Mutational analysis of a nanobody designed against the lipoprotein Blc

Target, outer membrane lipoprotein Blc from Comamonadaceae: MQPVSGFDVTRYKGTWYELARIEHRFEKGLSQVSAQYSLNEDGTVTVINRGYDPAKQEWRQARGRARFLGRPDVAALKVSFFGPFYGGYNVVSLDDEYQTALVIGDSLDYFWLLSRSKTIPEQQFRRLLEKASSLGVDLSRVQVVAQ

Starting nanobody (VHH): QVQLQESGGGLVAAGGSLRLSCAASGNKDPPLYMGWYRQAPGKERELVASINVDGITNYADSVKGRFTISRDNAKNTVYLAMASLKPEDTAVYYCAALLSPWYPVGGTEDDADFYWGQGTQVTVSS

Computed backbone of the complex, before any changes:
């Protein structure tokens, strides 16, 4: 599993919508999930995740900070959402126009499909999932996230 | 109501060992993270060790190699095994649990599902 190189965080910043995931406790049950990435002066990235929790009937957010593990042109980061609690964030697929991304966490059990748009053509969505499968993601565990 | 109850603190000579336990109650699912913080008189509370639901650990540099954190999800309990104790380890040790970093839009991180125990005193005599 190789994070993309030639990564430009200034082109990656802004809003991304979560179109698919392998669900874990962190975001269980949330819909309409988005992430807002802002580049800080010290080279870290502020992360604001938002999602709708139908069980509580309210919008929720979580604020985190991401740091590159090495060089900033390799998309391997760690993200903390509360103090010292870190998770991996590895962009493993990214198109030339920074419109869709596949992200893997600390293992293939942590997966997100992100897009600048809340919807993408079904054929493109299928190709992205096929790419995730070729990278080792278990598609039987992947859920589509309602936007 | 989520509650955290520490035990295992006490007085020990330098070089000695202690094992702290913290039992959580009132939570439906295992916490995403459990951990130990400590606060010496006149100092800020600092992280000692944390462990996530999958068993991944993190340690403060000052305790690496001497302290071991573990958890038993079936018992809803986190442990801190402390060895080779030094006088500078003297502090009140607080258990902490993060159930969710999410908070309502319009709130702050202080509204997240994060809980503290009451603390247990560890005193290491020289």
């Amino acid at each position: 599993m190789q994070p993309v190189s030639g990564f430009d965080v200034t082109r990656y910043k802004g809003t991304w919508y979560e179109l698919a995931r392998i669900e874990h406790r962190f975001e269980k049950g949330l819909s309409q999930v988005s992430a807002q990435y802002s580049l800080n002066e010290d080279g870290t990235v502020t992360v604001i995740n938002r999602g709708y929790d139908p069980a509580k009937q309210e919008w929720r957010q979580a604020r985190g900070r991401a740091r590159f593990l090495g060089r900033p042109d390799v998309a391997a980061l760690k993200v903390s959402f509360f103090g010292p609690f870190y998770g991996g964030y590895n962009v493993v697929s990214l198109d030339d126009e920074y419109q869709t991304a596949l992200v893997i966490g600390d293992s293939l059990d942590y997966f997100w499909l992100l897009s600048r748009s809340k919807t993408i053509p079904e054929q493109q969505f299928r190709r992205l999932l096929e790419k995730a499968s070729s990278l080792g993601v278990d598609l039987s565990r992947v859920q589509v996230v309602a936007q | 109501q989520v509650q955290l109850q520490e035990s295992g603190g006490g007085l020990v000579a330098a070089g000695g060992s202690l094992r702290l336990s913290c039992a959580a109650s009132g939570n439906k699912d295992p916490p995403l993270y459990m951990g130990w913080y400590r606060q010496a008189p006149g100092k800020e509370r600092e992280l000692v060790a944390s462990i996530n639901v999958d068993g991944i650990t993190n340690y403060a540099d000052s305790v690496k190699g001497r302290f071991t954190i573990s958890r038993d999800n079936a018992k809803n309990t986190v442990y801190l095994a402390m060895a080779s104790l030094k006088p500078e380890d003297t502090a009140v040790y607080y258990c902490a649990a993060l159930l969710s970093p999410w908070y309502p839009v319009g709130g702050t991180e202080d509204d997240a599902d994060f809980y503290w125990g009451q603390g247990t005193q560890v005193t290491v005599s020289s």

The site on Blc comprised strand residues, including E58 to R63 and F85 to G88, and loop residues, including R25, F26, F82 and P84. Each chain was numbered sequentially, without an antibody scheme. All structures were predicted, and changes in binding were computed from those interfaces rather than measured. Each variant carried three nanobody mutations and was compared with its parent, the best design so far, termed the reference.

Variant 1 combined N58Y in CDR2 with L99D and F114Y in CDR3. N58 had grazed target P84, L99 had lacked a steady partner, and F114 had rested on target F82. Predicted affinity fell sharply. The nanobody could not be placed reliably, leaving the cause unresolved.

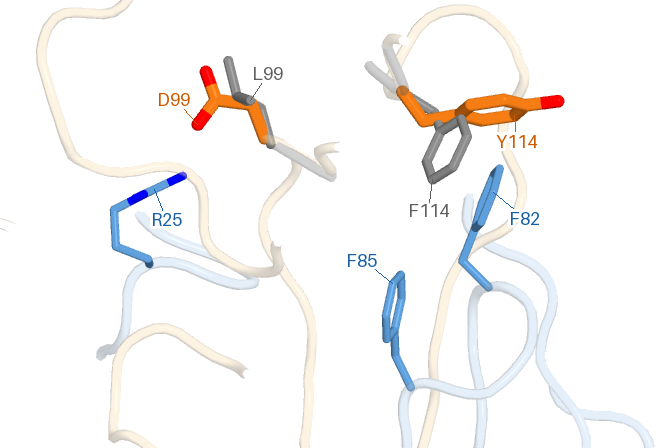
F114Y and L99D overlaid on the reference pose, with old side chains gray, new ones orange, and target R25, F82 and F85 blue. The close-ups each come from a single predicted structure, whose polar contacts are dashed; the description keeps to bonds found in a majority of the models.

Variant 2 carried L32I in CDR1, S50D in CDR2 and L99M. L32 had brushed target R25 and F26, and S50 had lain against target F85. It was predicted to bind far more weakly. No dependable pose emerged, although a carboxylate beside a phenyl ring may have been costly to desolvate.

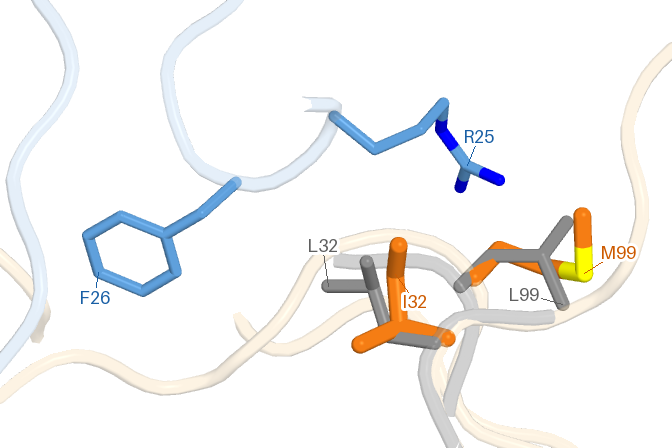
L32I and L99M on the reference pose, with target R25 and F26.

Variant 3 introduced S50A, P101R and E109V. In CDR3, P101 had nestled against target A62 and F81, while E109 had skimmed target R63 and F82. The predicted effect was strongly negative. The pose was uncertain, but a long, charged arginine plausibly suited the proline's nonpolar niche poorly.

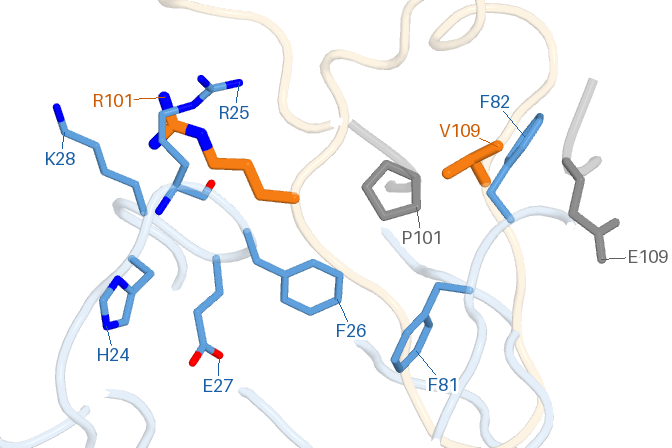
P101R and E109V on the reference pose, with target H24 to K28, F81 and F82.

Variant 4 comprised L99E, W102L and F114Y. W102 in CDR3 had contacted target F26, L30, N49, R50 and R60 to A62, and hydrogen-bonded to the F26 backbone. Predicted affinity was much lower. No reliable complex was obtained. Leucine lacks the indole's broad face and NH donor, which may have contributed.

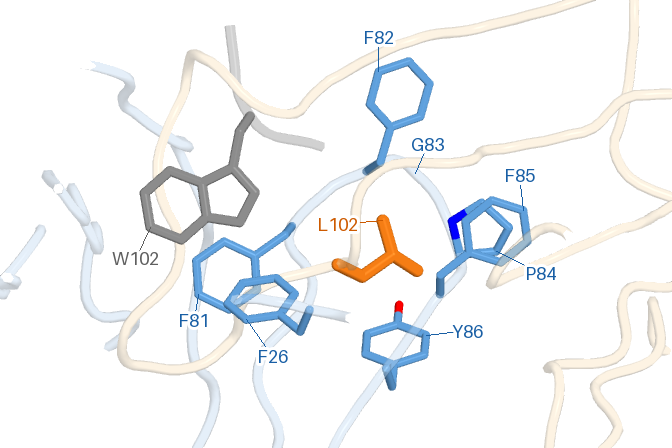
W102L on the reference pose, with target F26 and F81 to Y86.

Variant 5 joined I56L, at a CDR2 position without a steady contact, to P101R and E109M, whose original residues had adjoined target F81 and F82, respectively. It was predicted to bind far worse. Its placement was uncertain, and the recurrence of P101R cast suspicion on that mutation without isolating it.

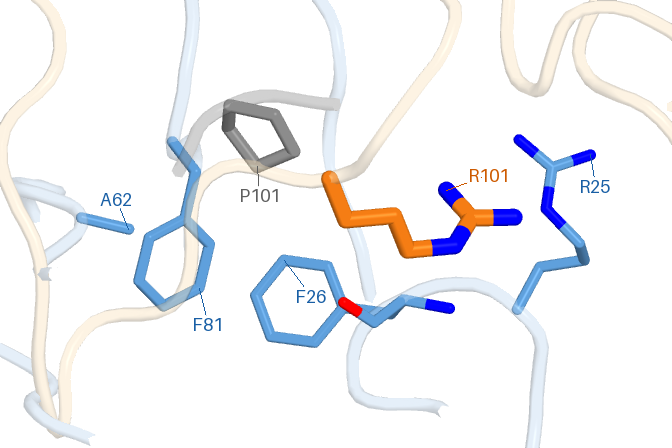
P101R on the reference pose, with target R25, F26, A62 and F81.

Variant 6 contained D29E, L99E and P101I. D29 in CDR1 had leaned on target R25, and P101 on target A62 and F81. Predicted affinity fell steeply. No trustworthy pose was found. Since isoleucine is also nonpolar, proline's compact, rigid ring may have mattered beyond its hydrophobicity.

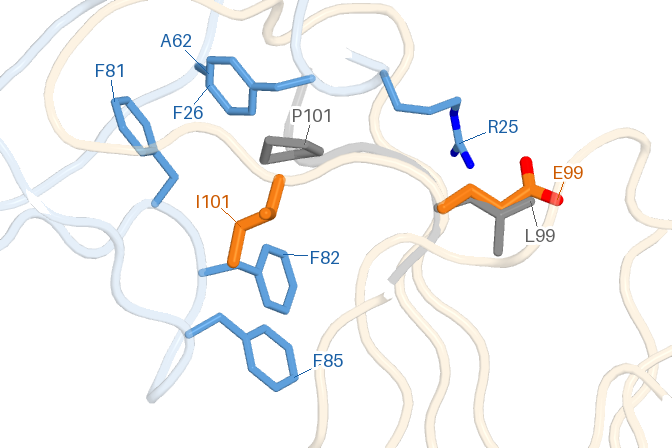
P101I and L99E on the reference pose, with target R25, F26, A62, F81, F82 and F85.

Variant 7 carried D54I in CDR2 with V105Q and A112R in CDR3. D54 had hydrogen-bonded to target Y110, V105 had lain along target W59 to Q61, and A112 had touched target F82. Predicted affinity was essentially unchanged, and the starting design remained the reference. I54 lost the hydrogen bond, R112 still met target F82, and nanobody N58 gained contact with target F85. Q105 retained only target W59 but kept its backbone pairing there, an interaction that probably depended little on the side chain.

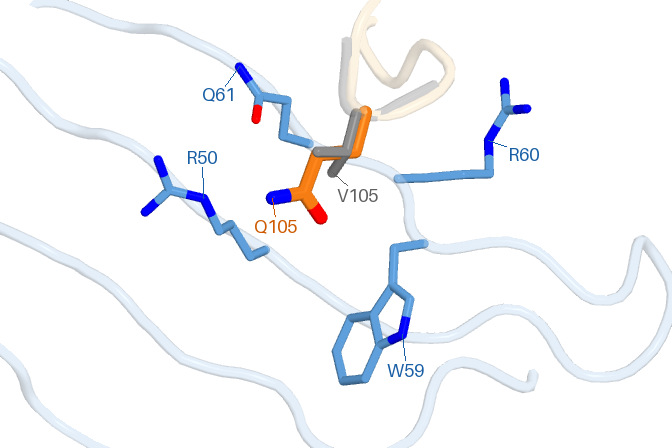
V105Q with target R50, W59, R60 and Q61.

Variant 8 altered CDR3 through L98F, Y103A and F114L. L98 and F114 had both pressed against target F82, and Y103 had engaged target Q61 through packing and hydrogen bonds. The predicted effect was large and negative. Without a reliable pose, loss of the tyrosine ring and disturbed packing around target F82 both remained possible causes.

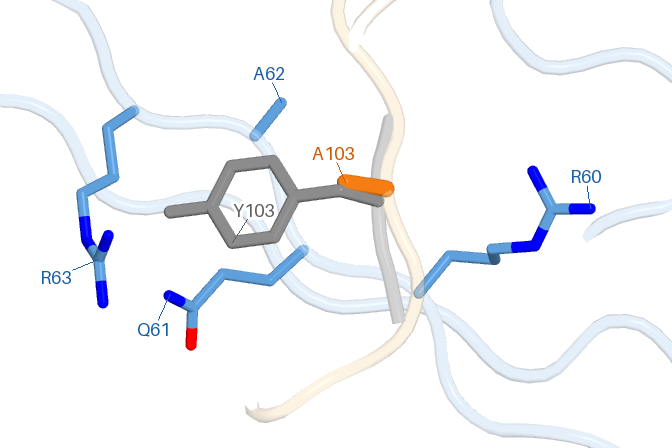
Y103A with target R60 to R63.

Variant 9 combined I56F, N58Y and F114Y. I56 had had no steady partner, N58 had grazed target P84, and F114 had contacted target F82. Predicted affinity rose, and this variant became the reference. Y58 packed against target P84 and F85, F56 lightly touched F85, and Y114 made no steady contact. Aromatic rings suit proline and phenylalanine surfaces, so the CDR2 changes offered a plausible, though not isolated, explanation.

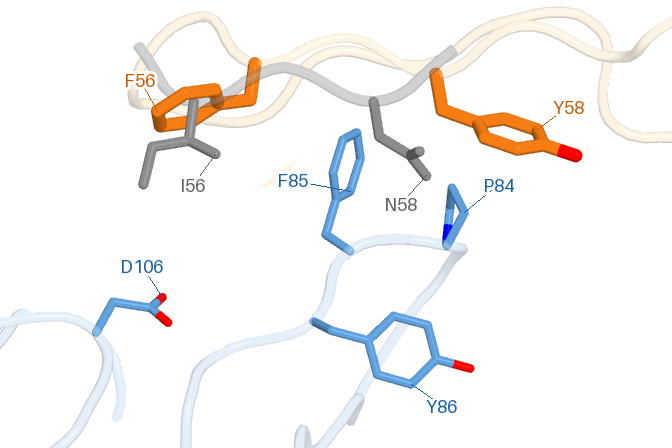
N58Y and I56F with target P84, F85, Y86 and D106.

Variant 10 added D29Y, T57N and L99E. D29 had touched target R25, the L99 backbone had hydrogen-bonded to that arginine, and T57 in CDR2 had skimmed target F85. The variant was predicted to bind much more weakly. It could not be positioned with confidence, though removing the acid at position 29 may have cost an attraction to target R25.

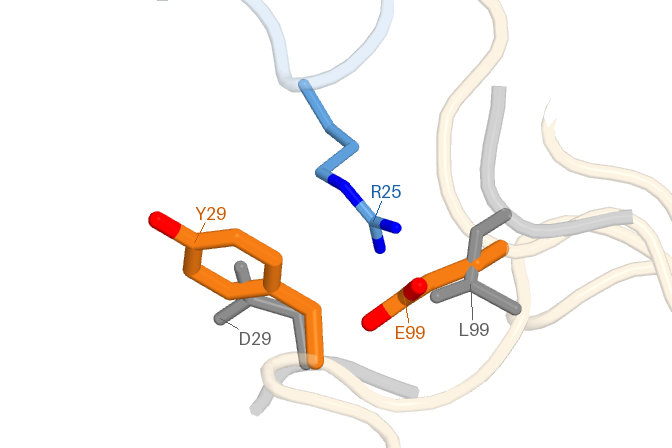
D29Y and L99E on the reference pose, with target R25.

Variant 11 introduced L32Y, P104L and G107F. L32 had contacted target R25, while in CDR3 P104 had met target E58 and G107 had brushed target Q61. Predicted affinity was far lower. The pose was unresolved, but replacing both a proline and a glycine could have reshaped the loop.

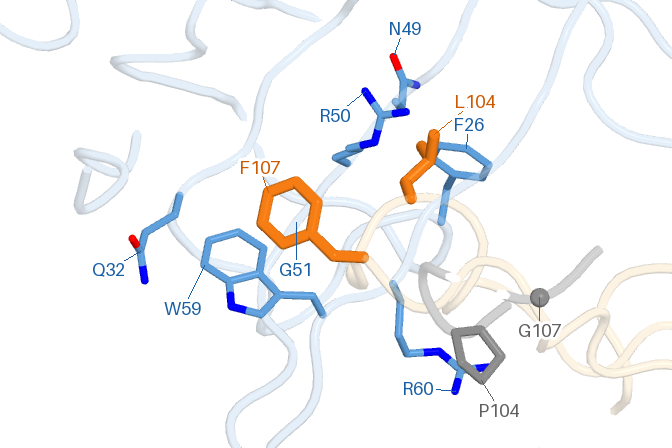
P104L and G107F on the reference pose, with target F26, Q32, N49 to G51, W59 and R60.

Variant 12 comprised T57V, Y58N and Y103F. T57 had grazed target F85, Y58 had covered target P84 and F85, and Y103 had engaged target Q61. It was predicted to bind worse. V57 had no steady partner, N58 only brushed target P84, and F103 kept its packing and backbone pairing with target Q61 but lost the other hydrogen bond. Although contacts also shifted elsewhere, the loss of either tyrosine could have explained the decline.

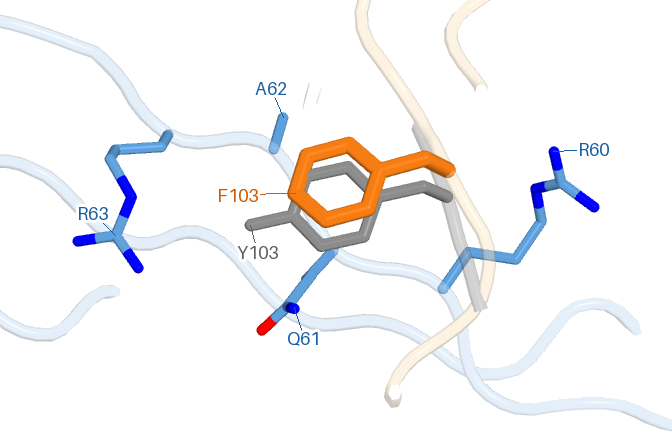
Y103F with target R60 to R63.

Variant 13 carried D29E, L98G and L99D. D29 and the L99 backbone had contacted target R25, and L98 had rested on target F82. Predicted affinity rose markedly, making this the new reference. The pose shifted, and E29 and D99 both formed salt bridges with target R25, while G98 lightly touched target P84 and F85. Nanobody L32, Y33 and framework L47 gained contacts with target F26, P84 and Y86, respectively, whereas nanobody S50 and N52 left target F85. L99D and D29E had each appeared in much poorer variants, so their value apparently depended on context. Removing the side chain at position 98 may have let both acids reach the arginine.

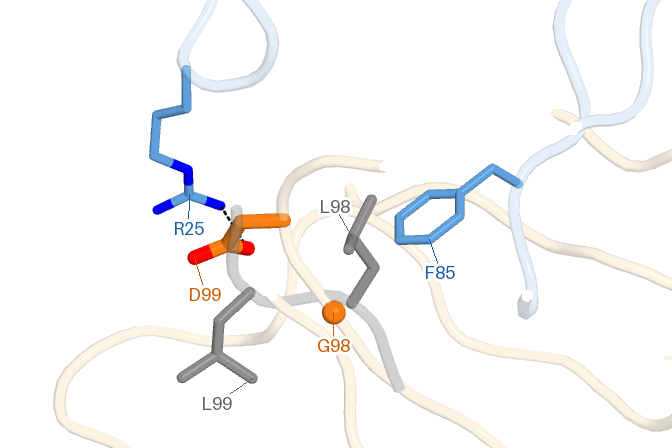
L99D and L98G with target R25 and F85, the previous nanobody overlaid on the new pose.

Variant 14 combined G98D, Y103F and P104T. G98 had skimmed target P84 and F85, Y103 had bonded to target Q61, and P104 had lain against target E58 and R60. The predicted effect was strongly negative. D98 pressed on target P84 and F85, F103 lost a hydrogen bond, and T104 gained one to target E58 but left R60. Nanobody L47 and S50 also lost their packing with target Y86. Charge against a nonpolar patch and a less rigid loop were plausible penalties.

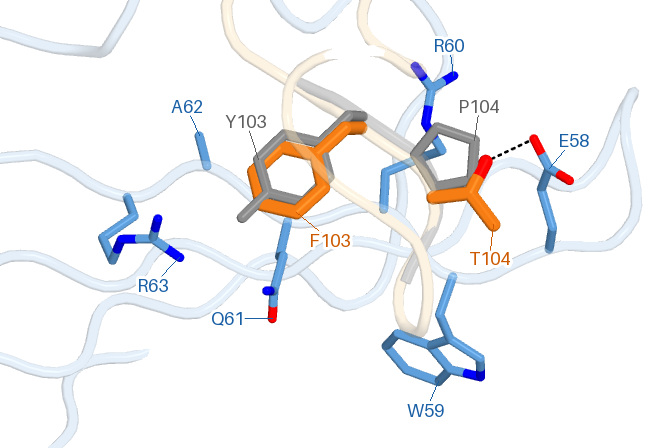
Y103F and P104T with target E58 to R63.

Variant 15 contained G98N, W102Y and P104I. G98 had bordered target P84 and F85, W102 had bridged the target's F26 loop and neighboring strands, and P104 had touched target E58 and R60. Predicted affinity fell greatly. Y102 retained much of the packing but lost the hydrogen bond to the target F26 backbone, I104 lost target R60, and N98 only grazed target F82 to F85. A poorer fit of CDR3 was the likely cause, although no single mutation could be blamed.

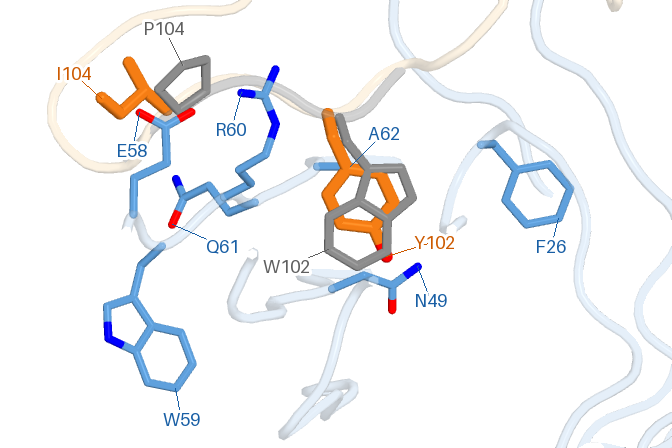
W102Y and P104I with target F26, N49 and E58 to A62.

Variant 13 was the best design overall, carrying I56F, N58Y and F114Y from variant 9 together with D29E, L98G and L99D. Its interface was modelled with confidence, and it was predicted to bind far more tightly than the starting nanobody.

Final nanobody: QVQLQESGGGLVAAGGSLRLSCAASGNKEPPLYMGWYRQAPGKERELVASINVDGFTYYADSVKGRFTISRDNAKNTVYLAMASLKPEDTAVYYCAAGDSPWYPVGGTEDDADYYWGQGTQVTVSS

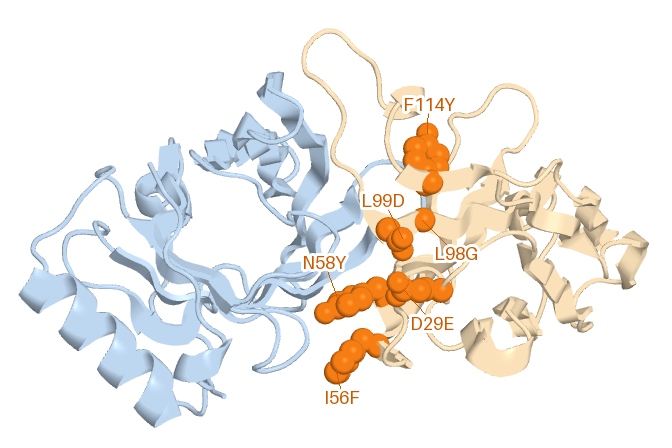
The final complex, with Blc pale blue, the nanobody pale orange, and side chains differing from the start as orange spheres.

Overall, the predictions favored a binder that kept CDR3 along target E58 to A62, with prolines at 101 and 104, tryptophan at 102, tyrosine at 103, and backbone pairing through 103 and 105. They favored acids at 29 and 99 facing target R25, in combination with glycine at 98. Aromatic residues suited the remaining surface: in the final pose, F56 met target D106 and S107, Y58 packed against target K78 and Y86 and hydrogen-bonded to G88 and D106, and Y114 covered target F82 to F85. Binder positions 54, 105 and 112 tolerated the substitutions tried. The predictions disfavored replacing any residue from 101 to 104, or placing aspartate at 50 or 98 beside target F85. Because mutations always came in threes, these preferences remained inferences from combinations.